Nanobody substitutions against a DNA polymerase V subunit

The target is the autoproteolytic subunit of bacterial translesion error-prone DNA polymerase V: MIPYEIEDNLSTENWMVGDVKAGFPSPAEDIHEKLDLIKLLVRNPASTFFFRIDGVSMVDAAMDEGDIIIVDRSIEPYNGCLAVCFIDGGYTVKRVEIHGKELHLLPANESNRSYKPIIVTPDNQFMVWGLVTYVIKKV

The starting nanobody, numbered sequentially rather than by an antibody scheme: DVQLQESGGGLVQAGGSLRLSCAASGSSLRFFTVGWWRQAPGKEREFVARIFLSYFTQLADSVKGRFTISIDSAENTLALQMNRLKPEDTAVYYCFAFDGEKYWGQGTQVTVSS

Predicted starting complex, target first:
Amino acid sequence: MIPYEIEDNLSTENWMVGDVKAGFPSPAEDIHEKLDLIKLLVRNPASTFFFRIDGVSMVDAAMDEGDIIIVDRSIEPYNGCLAVCFIDGGYTVKRVEIHGKELHLLPANESNRSYKPIIVTPDNQFMVWGLVTYVIKKV
Amino acid sequence: DVQLQESGGGLVQAGGSLRLSCAASGSSLRFFTVGWWRQAPGKEREFVARIFLSYFTQLADSVKGRFTISIDSAENTLALQMNRLKPEDTAVYYCFAFDGEKYWGQGTQVTVSS
Repeated sequence: MIPYEIEDNLSTENWMVGDVKAGFPSPAEDIHEKLDLIKLLVRNPASTFFFRIDGVSMVDAAMDEGDIIIVDRSIEPYNGCLAVCFIDGGYTVKRVEIHGKELHLLPANESNRSYKPIIVTPDNQFMVWGLVTYVIKKV
Repeated sequence: DVQLQESGGGLVQAGGSLRLSCAASGSSLRFFTVGWWRQAPGKEREFVARIFLSYFTQLADSVKGRFTISIDSAENTLALQMNRLKPEDTAVYYCFAFDGEKYWGQGTQVTVSS
């Protein structure tokens, strides 16, 4: 899994954005705002990276194989954050949790219990590389 | 890339205290796992302490209860408070940063006399 950097020479400002209520149509005249998708999704381009999800260990966190995740390295990690982690030579997506004196990297796939928590020890080459802010799914 | 510079080493009597500091330049420490390693003469470099999430720490068993690691994100510095020092703590102490690549400072000598 290799991060992708964004190219900043493309314009995505095309359509107006409005609120849509569940169950009832909104009047068309309420949809008058322009949307810049890159500006919406990317607060800090220099710290923002994209990963493609490879595997199913995080499906219960709404990340399916082939999804694109947006990762922001400018956000300080916190207990319970969903993050790309570097561990022992590879990138992986996990929920990072503190359990007493242990740092746990949790999968999110309850239907496949072969995905097990990783307990981070001093023997691991480890970092919380960046926080996941968005998942882009093709439906 | 990050450049690391240690300071605060020196000679101290057993039972005394020292505070090591590591100034980082070229990149913010938040992009790295940061910590301290040490190397005594004739021995391999060994783990001392590292810090995650600004407050979660892991320490070597030999220094637990005596050493405290901390990070100052605003000053981009890493600190190691060493209390109740023992002659066995005598070593060159290295600031360490990791982002998939390993980065080391030049080291600072700590000598604990009996």

All structures and outcomes here are computer predictions, with nothing measured in a lab.

Problem: If the binder carries T33→L and R50→K, does its predicted binding get stronger?

Solution: No, it is predicted to weaken greatly. In the starting binder, T33 in CDR1 hydrogen-bonds to the backbone of target F126, and R50 in CDR2 to that of target T121 and N124. Leucine lacks a hydroxyl and lysine offers fewer hydrogen-bonding options, which may explain why the variant finds no reliable pose.

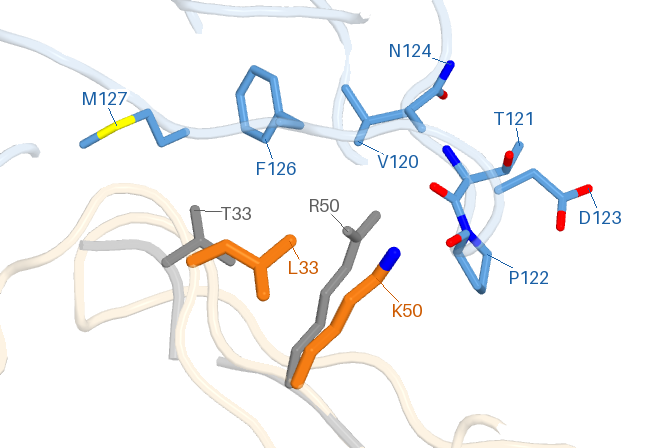
T33→L and R50→K, laid onto the earlier pose near target T121, N124 and F126, with old side chains gray, new ones orange and target residues blue. These views use one predicted model apiece and draw its polar contacts as dashes; the description keeps to bonds found in a majority of the models.

Problem: Would ordering F31→L, G100→P and K102→N give me a better predicted binder?

Solution: Yes, a far better one in the model, and all three carry forward. In CDR3, G100 only grazes target F86, whereas proline packs against target F86, M127 and W129, plausibly also stiffening the loop. L31 gives up the packing and backbone hydrogen bond of F31 with target R73, and position 102 still just brushes target Q125. Proline is the likeliest contributor, though it is not isolated.

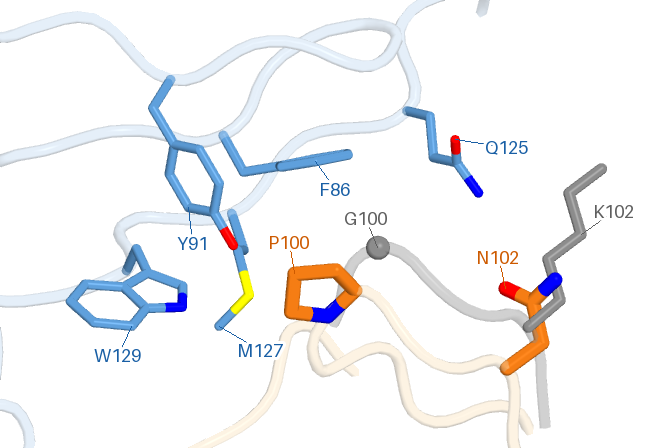
G100→P and K102→N near target F86, Q125, M127 and W129.

Problem: Do L31→P and R50→K weaken the predicted interaction?

Solution: Yes, they are predicted to weaken it sharply. Binder position 31 stays at the fringe of target R73 and M127. K50 keeps a backbone hydrogen bond to target N124 but trades target T121 for P122. These small shifts do not explain the drop, although proline could strain CDR1.

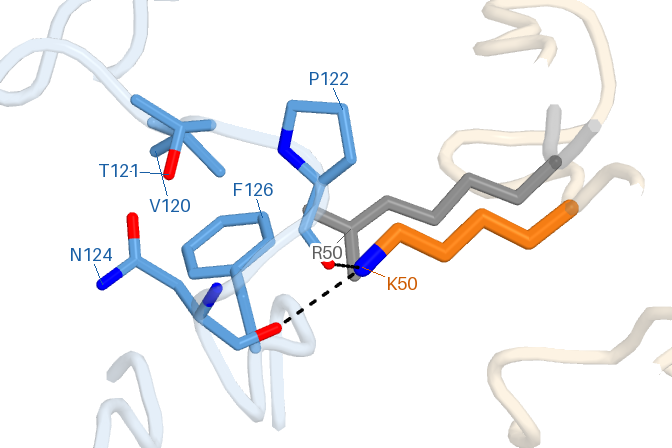
R50→K beside target T121, P122 and N124.

Problem: Is Y55→K with F98→H a predicted upgrade over the running best?

Solution: No, it is a predicted downgrade. Lysine loses the packing of CDR2's Y55 on target I98. In CDR3, histidine keeps the contacts of F98 with target F86, Q125 and M127 but loses target F126. A more polar ring may suit this largely greasy patch less well.

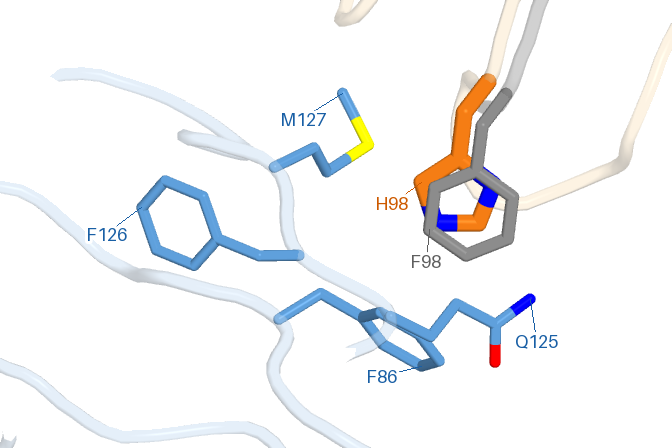
F98→H among target F86, Q125, F126 and M127.

Problem: If the binder carries L31→F, L53→F and Y55→T, is it expected to bind more strongly?

Solution: No, predicted binding stays about the same. In CDR2, L53 rests on target P77 and Y78, while phenylalanine covers target P77, V96, I98, L103 and V128. However, T55 leaves target I98, F31 makes only glancing contact, and binder R30 loses its hydrogen bond to the target S74 backbone. Gains and losses may cancel.

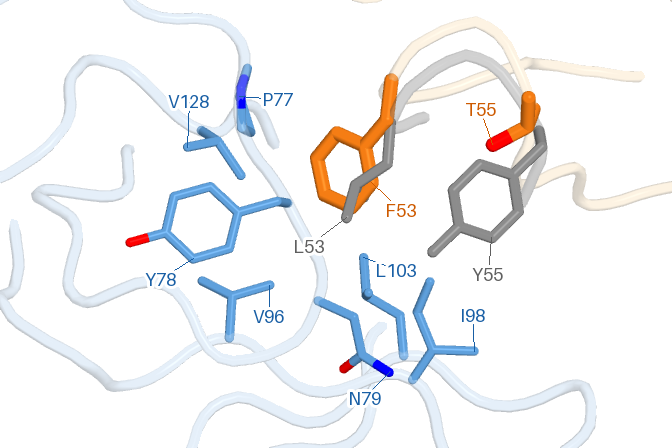
L53→F and Y55→T near target P77, V96, I98 and L103.

Problem: Would ordering F32→M give me a better modelled binder than I have now?

Solution: Yes, a better one by prediction, and M32 joins the running best. F32 in CDR1 has no lasting target contact, and methionine merely skims target M127. The benefit may be indirect, with a flexible side chain letting the loop resettle: binder L31 now packs on target S74 and E76, although R30 loses its bond to the target S74 backbone.

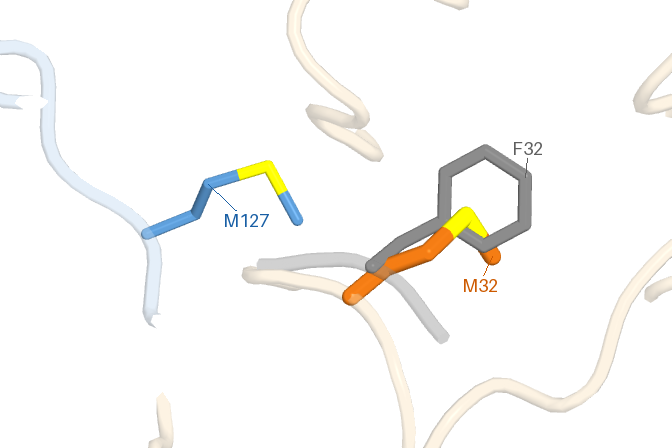
F32→M beside target M127.

Problem: Do T33→I, D99→G and N102→H weaken the modelled interaction?

Solution: Yes, the predicted loss is large, and no dependable pose emerges. Isoleucine cannot reproduce the threonine hydroxyl's bond to the target F126 backbone, and glycine removes the salt bridge from CDR3's D99 to target R73. Either loss could matter, while N102 has only slight contact with target Q125 to lose.

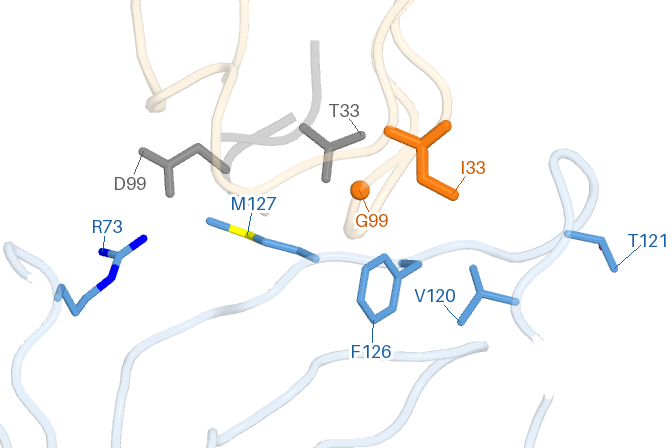
T33→I and D99→G with target R73, F126 and M127.

Problem: Are L31→F, Y55→A and N102→M a predicted upgrade for binding?

Solution: No, they are a predicted downgrade. F31 adds target I75 to leucine's contacts with target S74 and E76, and M102 stays marginal at target Q125. Alanine loses tyrosine's contact with target I98, and binder L53 slips off target Y78. The contacts single out no cause.

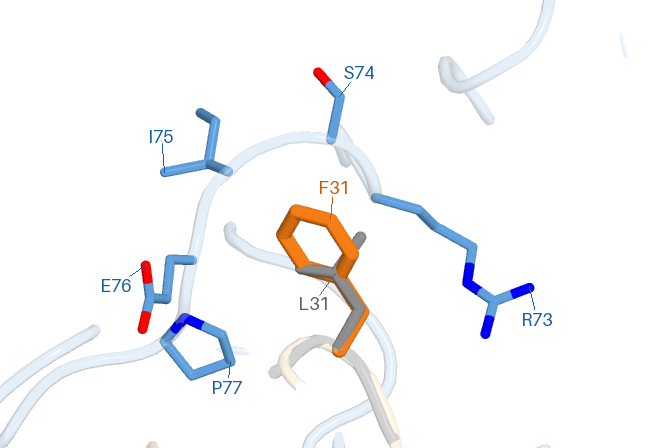
L31→F along target S74, I75 and E76.

Problem: If the binder carries R50→A and Q58→D, does computed binding get stronger?

Solution: No, it is predicted to become far weaker, with no trustworthy pose. These CDR2 residues pack on target P122 and hydrogen-bond to the surrounding target backbone, R50 at T121 and N124, and Q58 at V120. Alanine and aspartate are shorter and cannot donate side-chain hydrogen bonds, so the binder probably loses its hold on this loop.

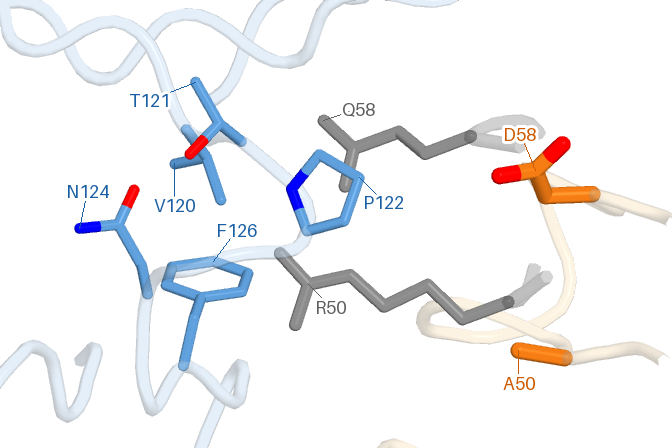
R50→A and Q58→D facing target V120, T121, P122 and N124.

Problem: Would ordering F52→Y, L53→I and Y55→K give me a better predicted binder?

Solution: No, an equivalent one in the model, so the running best stands. Y52 adds target V120 to phenylalanine's contacts with target L103 and F126. I53 keeps target P77 and I98 but drops Y78 and N79, and K55 only grazes target I98. Binder R50 moves its hydrogen bonding to the target P122 backbone and Q58 loses its bond, suggesting that this network has some give.

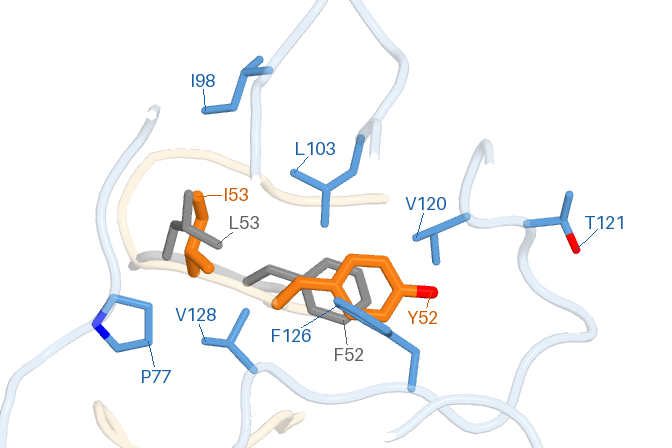
F52→Y and L53→I near target P77, I98, L103, V120 and F126.

Problem: Do S54→I, Y55→V and F98→I weaken the computed interaction?

Solution: Yes, they are predicted to weaken it severely, and the pose becomes uncertain. In the running best, S54 in CDR2 hydrogen-bonds to target E76, Y55 lies against target I98, and F98 sits among target F86, Q125, F126 and M127. All three replacements branch close to the backbone and may fit poorly, but their effects cannot be separated.

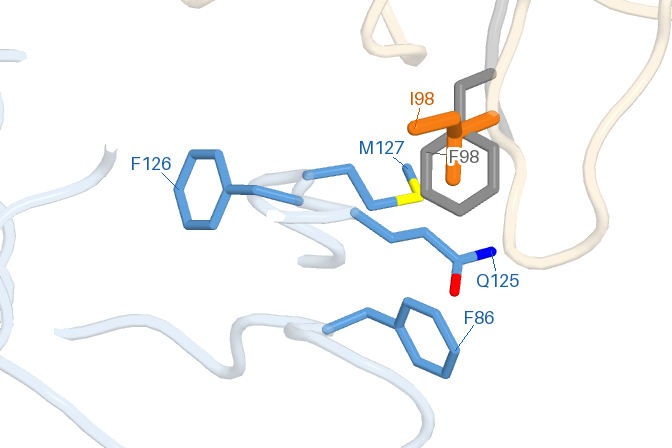
F98→I near target F86, Q125, F126 and M127.

Problem: Are S54→P, F98→Y and P100→M a predicted upgrade over the running best?

Solution: No, they are a large predicted downgrade. P54 touches target E76 without serine's hydrogen bond, Y98 keeps all of phenylalanine's partners, and M100 adds target Y91 to proline's. Lost packing does not explain this, but moving proline from position 100 to 54 could disturb both binder loops.

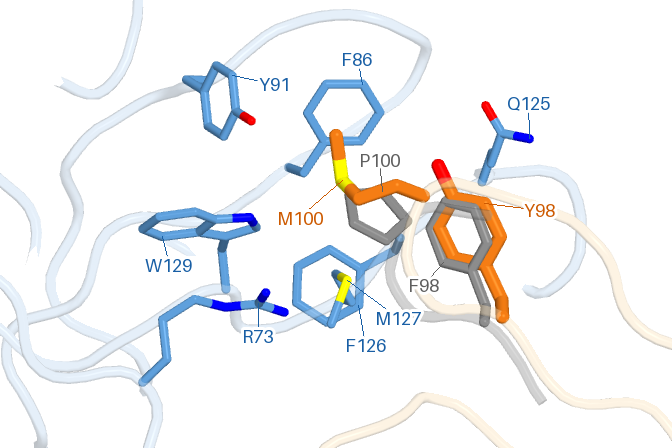
F98→Y and P100→M with target F86, Y91, F126, M127 and W129.

Problem: If the binder carries F98→L, does its predicted binding get stronger?

Solution: No, it is expected to stay about the same, and F98 is retained. Leucine packs on the same target residues, F86, Q125, F126 and M127. Binder N102 gains a hydrogen bond to target Q125, and T33 picks up target M127 as P100 loses it. Position 98 evidently needs no aromatic ring.

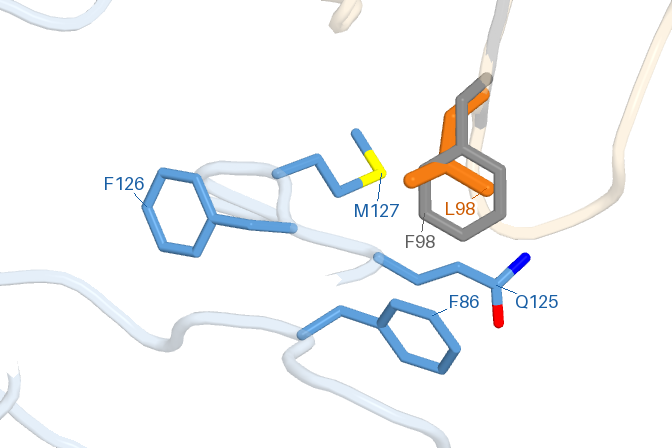
F98→L against target F86, Q125, F126 and M127.

Problem: Would ordering Y55→W and P100→G give me a better modelled binder?

Solution: No, a far worse one by prediction. Tryptophan adds target P77 to tyrosine's contact with target I98, but glycine abandons target F86 and W129 and barely reaches M127. Binder R30 and L31 also lose their packing on target E76. The result fits a valuable P100, though tryptophan could share the blame.

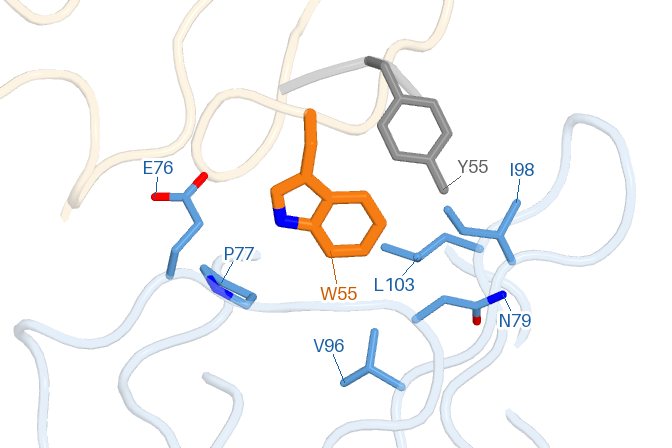
Y55→W near target P77 and I98.

Problem: Do F52→L and Y55→D weaken the predicted interaction?

Solution: No, it is predicted to tighten, and both carry forward. L52 keeps phenylalanine's packing on target L103 and F126, while D55 only brushes target I98, where tyrosine rests. Binder L53 gains target V96 and L103, and S54 loses its bond to target E76. Smaller neighbours may let L53 settle further into this hydrophobic patch, but neither substitution is tested alone.

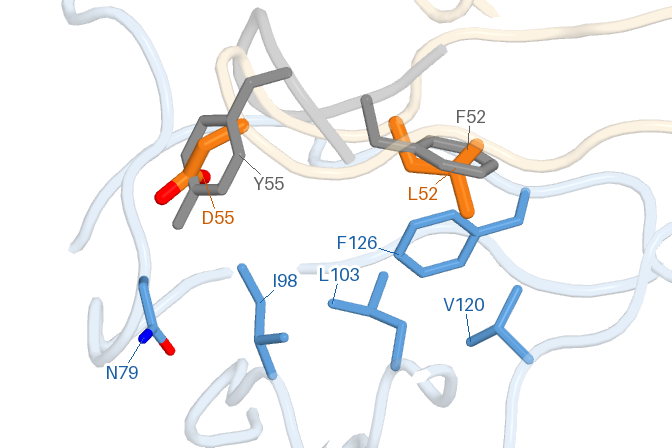
F52→L and Y55→D near target I98, L103 and F126.

The best design overall carries F31→L, F32→M, F52→L, Y55→D, G100→P and K102→N. It is predicted to bind far better than the start, with a confidently modelled interface: DVQLQESGGGLVQAGGSLRLSCAASGSSLRLMTVGWWRQAPGKEREFVARILLSDFTQLADSVKGRFTISIDSAENTLALQMNRLKPEDTAVYYCFAFDPENYWGQGTQVTVSS

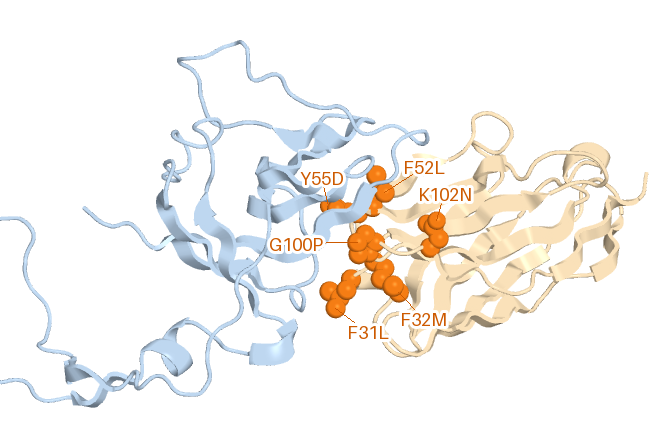
The final complex, with the target pale blue, the binder pale orange and side chains that differ from the start as orange spheres.

The predictions favor a binder that covers two hydrophobic patches. Binder L52, L53 and F56 cover the one around target I98 and L103. Phenylalanine or leucine at binder position 98, with proline at 100, covers the one around target F86, M127 and W129. Binder position 55 needs no aromatic ring.

They also favor hydrogen-bond donors at binder T33, R50 and Q58 for the backbone of the target's 120–126 stretch, and salt bridges from binder D99 to target R73 and from R30 to target E76. Methionine at binder position 32 appears to help seat L31 against target S74 and E76.

The predictions argue against replacing binder T33, R50, S54, D99 or P100, since every variant that does so fares far worse, though always alongside other substitutions. Extra contacts from bulkier side chains are no guarantee of better predicted binding.